The target was an EthD domain-containing protein from Hyphomicrobiales: MKAQYAKRIGFLTKREDMTKEHFVQHWRTVHAQLCKKIPGLKRYAINFIDRDVYPNAGYDGFSELWFESKEAHDASFSSPEGKTLLADLPNFTSTICGVIAYEERFIWPADDGLGSEARLDTGH

The starting binder was a 116-residue nanobody: EVQLVESGGGLVQPGRSLTLSCAASGFTTNNILMGWYRQAPGKQRELVAAIDIEDKIIADSVKGRFTISRDNAKNSIYLQMNSLRPEDTALYYCAAVEIHPIRLYWGQGTQVTVSS

A model of the two together, with the target as the first chain:
């Protein structure tokens, strides 16, 4: 069995006094740039939820962060860069729900050219 | 129940000092990143300073003038604001980020007004 990678998913809601446009802009530019600096991060994506289409989703978006292990995840968020990232959350979010998940991949393209700097899984 | 209670805001002349306090209760761990955030009317909220048991973060805009400290026995953080300027006028919020699991908590804010 190959090493099991850890995936952090962070569900976010915007501050109520903030527009969708400002929320997206802050996340896409400020928060994402901080996130790219945390150690051990292998792959990173952010996802915006269209709440007009999915009014019961409960969140405005979610992040996906891949690490080689839970230990790498924990070390990353305990680092100075990780703490700077966490300290930015109150600037644009009202609630957060974060989880660690372990992916099982069934159909997975080798590389689609988006955020492919780090290998997540070398086995099948 | 987690609570954050701010105090120490007020009206002060330029060049003077203030100390803000934030008392935290209801946390089950000491591994909490706490910080001060400020928002002036018509502007976006920004981090001023943050602290946990290991590290401090100070925003470049206030570096050299503001310091943050923590009293673990009282579960409180303090923002010492020296050499206050009119541009420091804002509503100052205490916030806390638990790390495992990541959760966000807010205080109600305390007003700081720097005016001659």
């Amino acid at each position: 069995m190959k090493a099991q990678y850890a995936k952090r998913i962070g569900f976010l809601t915007k501050r109520e006094d903030m527009t969708k446009e400002h929320f997206v802009q802050h996340w896409r530019t400020v928060h994402a740039q901080l996130c790219k600096k945390i150690p051990g991060l292998k792959r990173y994506a952010i996802n915006f939820i269209d709440r007009d289409v999915y009014p019961n989703a409960g969140y405005d978006g979610f992040s996906e962060l891949w690490f080689e292990s839970k230990e790498a995840h924990d070390a990353s968020f305990s680092s100075p860069e990780g703490k700077t990232l966490l300290a930015d959350l109150p600037n644009f979010t009202s609630t957060i729900c974060g989880v660690i998940a372990y992916e099982e991949r069934f159909i997975w393209p080798a590389d689609d050219g988006l955020g492919s700097e780090a290998r997540l899984d070398t086995g099948h | 129940e987690v609570q954050l209670v701010e105090s120490g805001g007020g009206l002060v002349q330029p060049g003077r000092s203030l100390t803000l306090s934030c008392a935290a209760s209801g946390f089950t761990t000491n591994n909490i990143l706490m910080g001060w955030y400020r928002q002036a009317p018509g502007k976006q909220r920004e981090l001023v300073a943050a602290i946990d048991i290991e590290d401090k973060i100070i925003a470049d805009s206030v570096k050299g003038r503001f310091t943050i400290s923590r009293d673990n026995a009282k579960n409180s953080i303090y923002l010492q604001m020296n050499s206050l300027r009119p541009e420091d006028t804002a509503l100052y919020y205490c916030a806390a980020v638990e790390i495992h699991p990541i959760r966000l908590y807010w205080g109600q804010g305390t007003q700081v007004t720097v005016s001659s």

The site comprised a helical stretch of the target, including K83, L86, A87, L89 and P90, and strands carrying its R8 and S94 to I100. Binder D52, E54 and D55, in CDR2, formed salt bridges with target K83. L33 in CDR1, Y37 in the framework and V97 in CDR3 lay against the helical stretch, while I102 reached the strands.

Numbering is sequential along each chain, and residues belong to the binder unless assigned to the target. All structures and binding changes were computed, not measured in the lab.

Round 1 tried M34K, and the predicted bond with the target was about as strong as in the parent sequence, meaning the best design so far. Neither side chain at this CDR1 position held a contact with the target. Only improvements were carried forward, so M34 stayed.

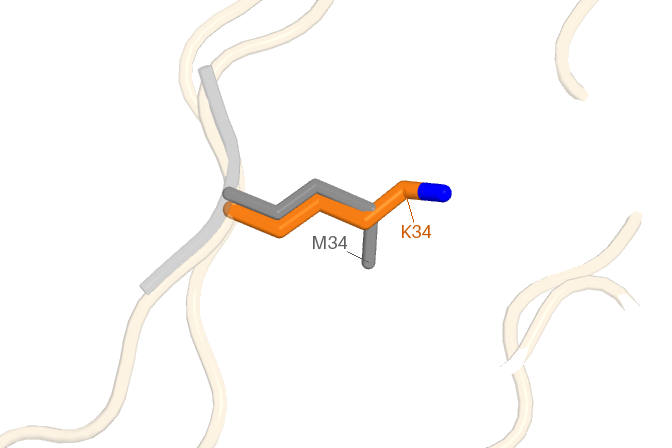
M34K, with no target residue near enough to draw; close-ups show old side chains in gray, new ones in orange and any target residues in blue. Each close-up shows one of several predicted models, with close polar atoms joined by dashes; the text counts only contacts that most of the models share.

Following K56I+V97I+E98D+P101R in round 2, the complex showed improved predicted binding, and all four mutations entered the parent sequence. I97, one carbon larger than valine, kept target L86 and P90 and also reached target L89. R101 only grazed target G98, but neighboring I102 gained packing and a backbone-to-backbone hydrogen bond there, and Q39 gained a hydrogen bond to target D17. Positions 56 and 98 made no lasting contact. Fuller packing or a loop freed from proline may have helped, but this round could not separate them.

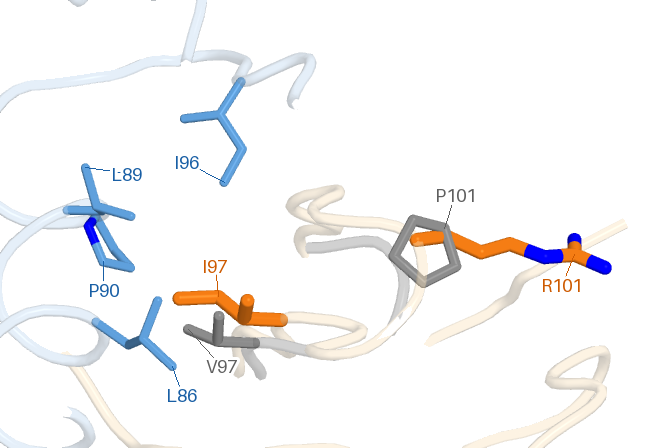
V97I and P101R with target L86, L89, P90 and I96.

Think of round 3's D52S as a predicted downgrade to binding. Serine hydrogen-bonded to target K83 but gave up the salt bridge, suggesting that the lysine was better served by a negative charge than by a neutral partner.

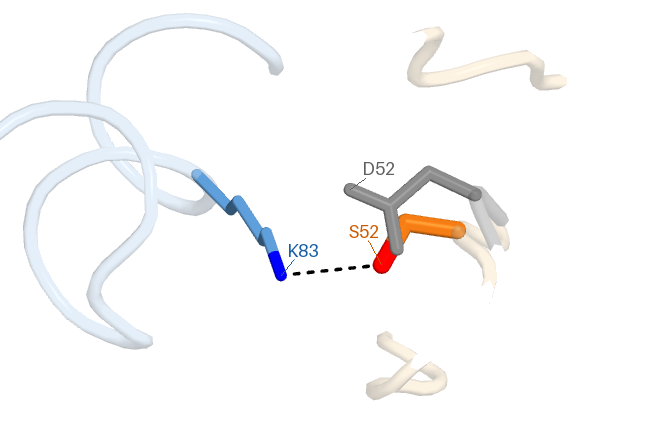
D52S with target K83.

Carrying I102T in round 4, the binder was impaired in modelled binding relative to the parent sequence. Threonine kept the backbone bond to target G98 and hydrogen-bonded to target R8, but its packing moved from target R8, G98 and V99 to target L86 and I96. The polar contact apparently did not repay the loss of isoleucine's fit.

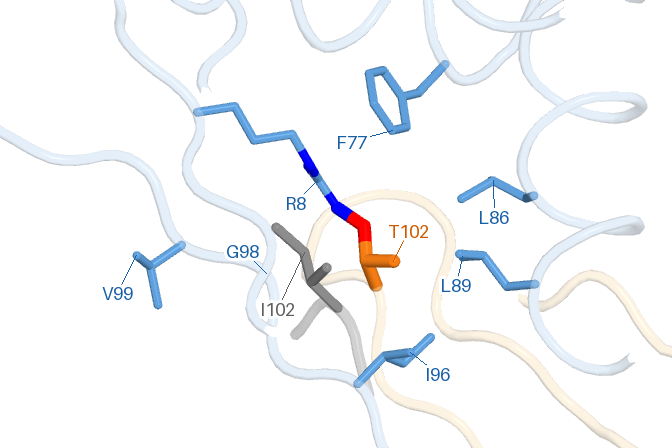
I102T with target R8, L86, I96, G98 and V99.

In round 5, D52S+I57L+I102V+L104H was predicted to weaken binding greatly. Position 52 lost its salt bridge, L57 only brushed the helix, and V102 lacked the backbone bond to target G98. H104 added a hydrogen bond to the backbone of target S94, a reminder that new contacts can accompany a net loss.

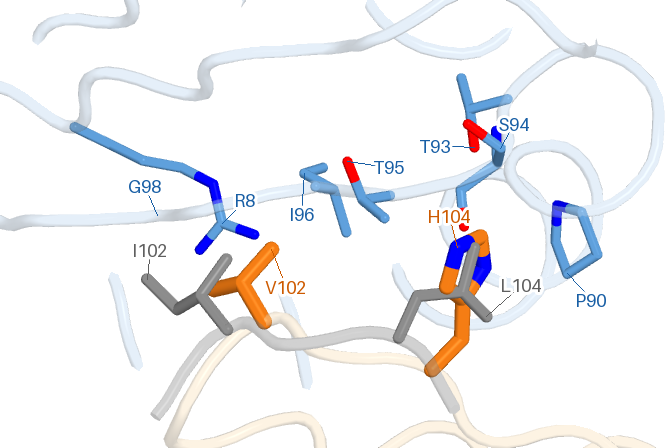
I102V and L104H with target R8, P90, S94, I96 and G98.

In round 6's L33D variant, the predicted bond with the target was far weaker than in the parent sequence. Leucine had rested on target L86 and A87, and the variant could not be placed reliably. Burying a carboxylate against those nonpolar residues was probably too costly.

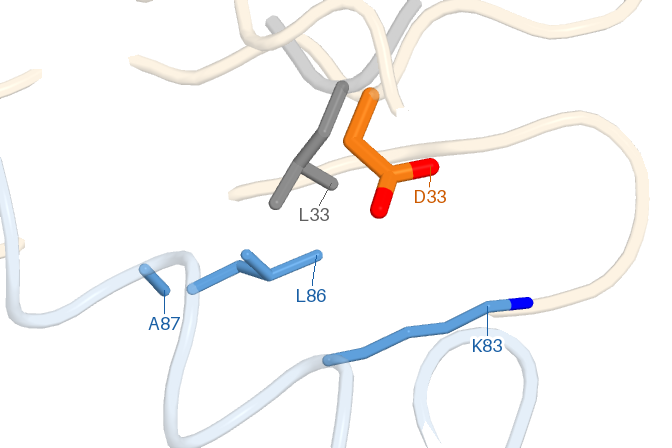
L33D with target K83, L86 and A87.

Following D52F+E54D+I97A+R103W in round 7, the complex showed severely impaired predicted binding. Positions 52 and 54 lost their salt bridges to target K83, A97 fell short of the helix, and W103 only skimmed target I96 and C97. Charge pairing and packing suffered together, so no single mutation could be blamed.

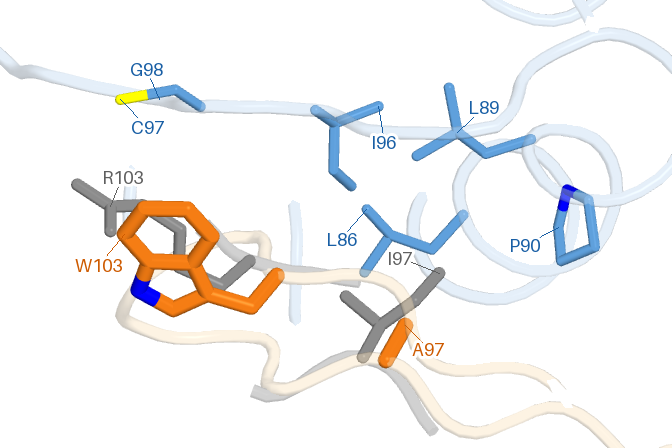
I97A and R103W with target L86, L89, P90, I96 and C97.

Round 8's T29N amounted to a predicted upgrade to binding, and it joined the parent sequence. Neither threonine nor asparagine at this CDR1 position touched the target consistently, so the contacts did not explain the gain.

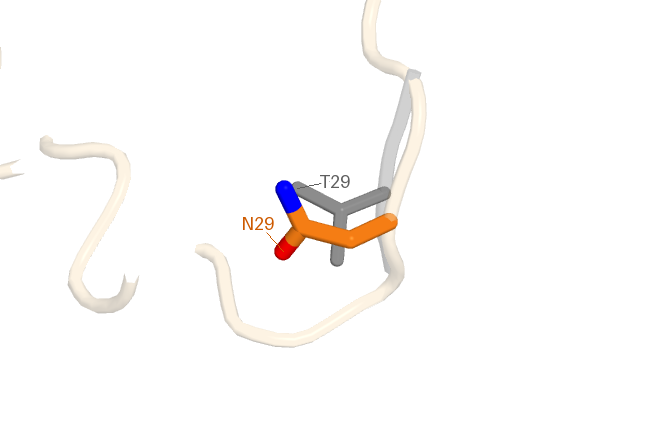
T29N, with no target residue near enough to draw.

Carrying I97G in round 9, the binder fell far below the parent sequence in predicted binding. Glycine gave up all of isoleucine's packing on target L86, L89 and P90. As a lone mutation, it pointed to I97 as a hydrophobic anchor, although glycine may also have loosened the backbone.

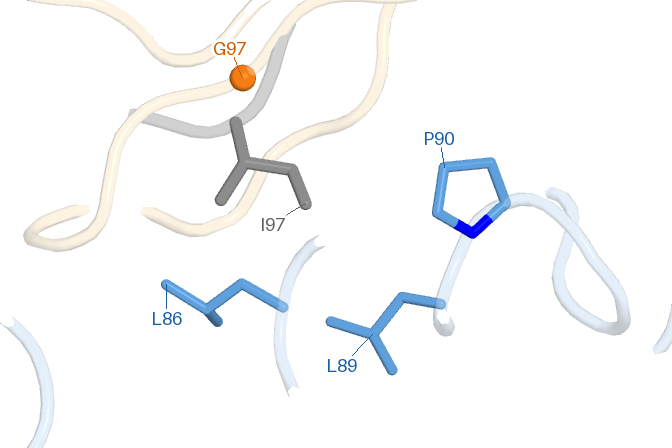
I97G with target L86, L89 and P90.

In round 10, D52E+I57Q+I97H+I102S was predicted to weaken binding sharply. D52 and I57 had met target K83, I97 the nonpolar helical patch, and I102 the strands. No dependable arrangement of the complex emerged, plausibly because three hydrophobic contact residues became polar at once.

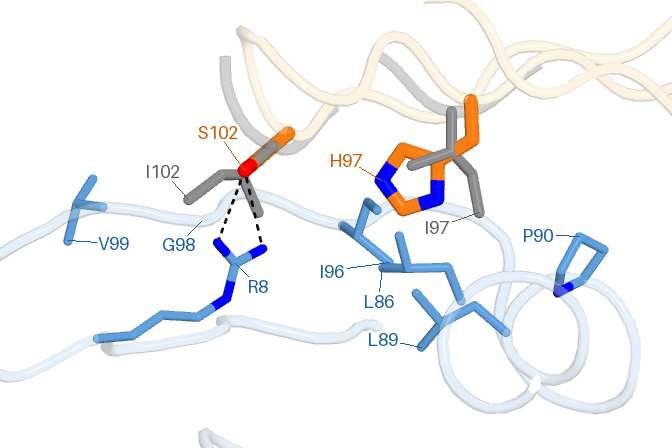
I102S and I97H with target R8, L86, L89, P90 and G98.

In round 11's N29T+I53S+H100F+R101P variant, the modelled bond with the target was much weaker than in the parent sequence. None of these positions did more than graze the target, before or after, yet L33, I97 and I102 lost packing on target L86, L89 and G98, respectively. The effect was probably indirect, perhaps through a reshaped CDR3 and the reversal of round 8.

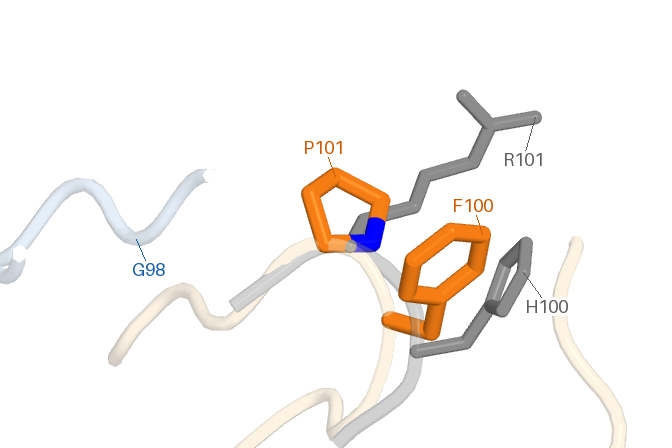
H100F and R101P with target G98.

Following L33V+I97T+I99V+R101F in round 12, the complex showed greatly impaired predicted binding. L33, I97 and I99 had all leaned on target L86, and each became smaller. That may have undone their shared packing, but the modelled complex was too uncertain to show new contacts.

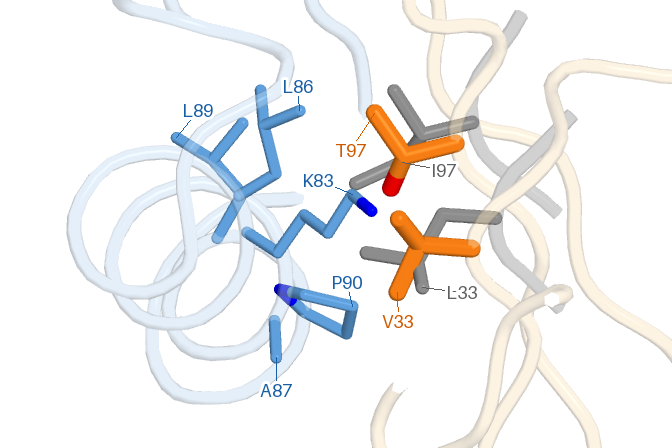
I97T and L33V with target L86, A87, L89 and P90.

Think of round 13's E54D as roughly neutral for predicted binding, leaving E54 in the parent sequence. The shorter aspartate still formed a salt bridge with target K83, so side-chain length seemed flexible here. The same mutation had lost that bridge in round 7, when other positions changed with it.

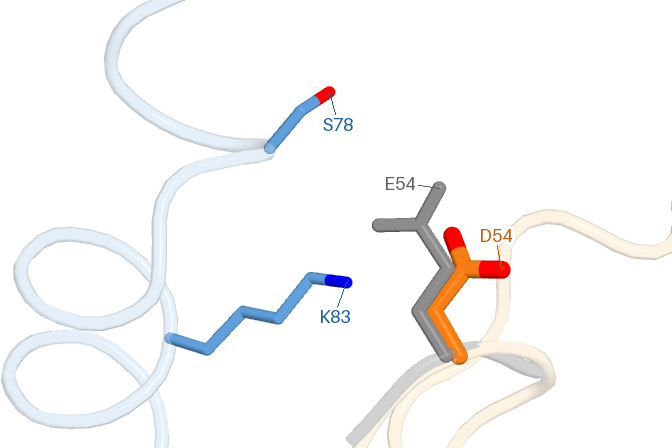
E54D with target S78 and K83.

Carrying I102E in round 14, the binder was heavily impaired in computed binding relative to the parent sequence. Glutamate made a salt bridge with target R8, but lost the backbone bond to target G98 and packing on target V99 and I100. Together with I102T, this suggested that a nonpolar fit along the strand mattered more than pairing with the arginine.

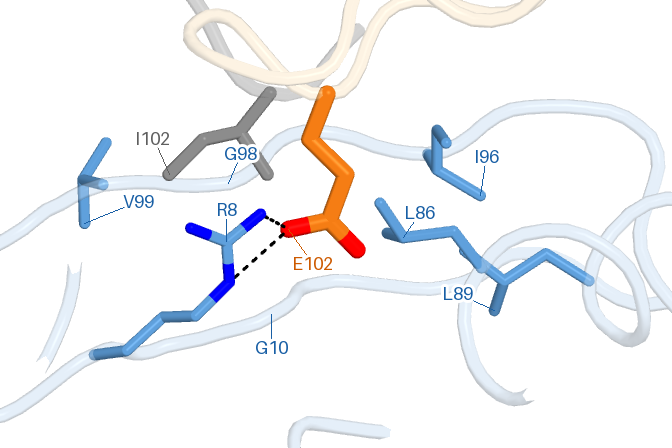
I102E with target R8, I96, G98 and V99.

In round 15, A50R was predicted to weaken binding by a wide margin. This CDR2 alanine had only just reached target A87, whereas arginine lay against target K83 and hydrogen-bonded to target T84. D55 and I57 lost their packing on that lysine, suggesting that a bulky positive side chain crowded out its partners.

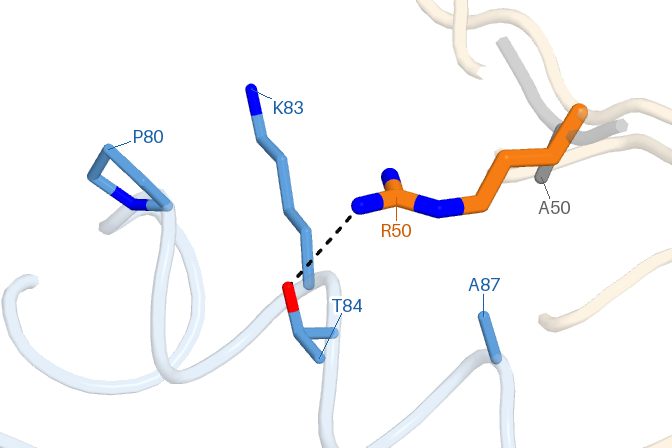
A50R with target P80, K83, T84 and A87.

In round 16's R103E variant, the predicted bond with the target was weaker than in the parent sequence. Arginine had rested against target C97, while glutamate made only glancing contact with target I96. Lost strand packing was a plausible cause, though the reversed charge may also have mattered.

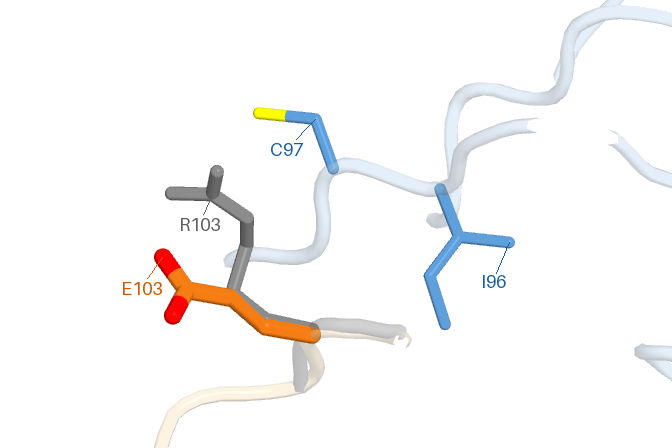
R103E with target I96 and C97.

Following N29T+N30D+D98E+R101P in round 17, the complex showed far poorer predicted binding. None of the new residues held a target contact, but I102 lost its backbone bond to target G98, and L33 and I97 lost some helix packing. Round 11 had also included N29T+R101P, which cast suspicion on that pair without isolating either.

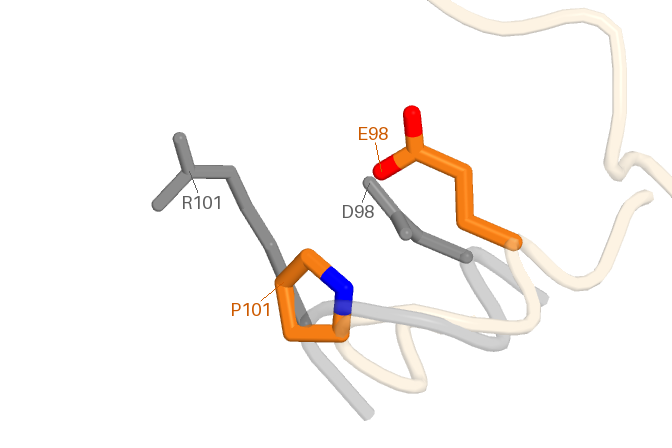
R101P and D98E, with no target residue near enough to draw.

The best design carried T29N+K56I+V97I+E98D+P101R and was predicted to bind far better than the starting nanobody: EVQLVESGGGLVQPGRSLTLSCAASGFTNNNILMGWYRQAPGKQRELVAAIDIEDIIIADSVKGRFTISRDNAKNSIYLQMNSLRPEDTALYYCAAIDIHRIRLYWGQGTQVTVSS

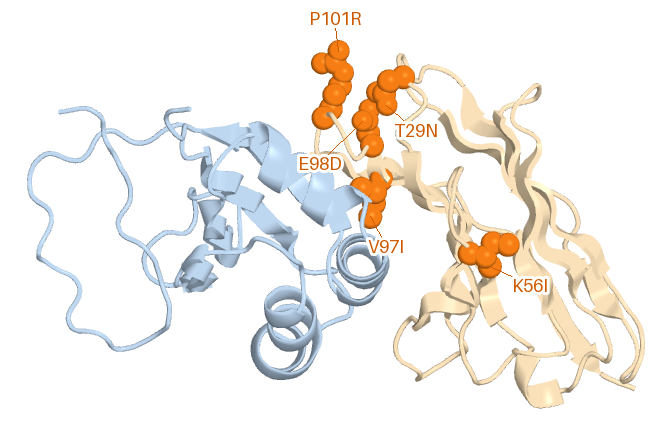
The whole final complex, with the target in pale blue, the binder in pale orange and side chains that differ from the start as orange spheres.

Against this target, the predictions favored substantial hydrophobic side chains over its helical patch of L86, A87, L89 and P90. Binder L33 and I97 had the clearest support, while Y37, I99, L104 and W106 also made contact but were never varied alone. Target K83 was best met by an acidic cluster at 52, 54 and 55, with aspartate preferred over serine at 52, either acid at 54, and a small residue nearby at 50.

Along the strands, the predictions favored nonpolar I102, with its backbone bonded to target G98, and R103 against target C97. N29 was favored for reasons the contacts did not reveal, and so, less certainly, was R101. The changes they argued against were an acid at 33 or 103, a tiny side chain at 97, a bulky positive one at 50, and a polar or charged one at 102, even when it offered a new hydrogen bond or salt bridge.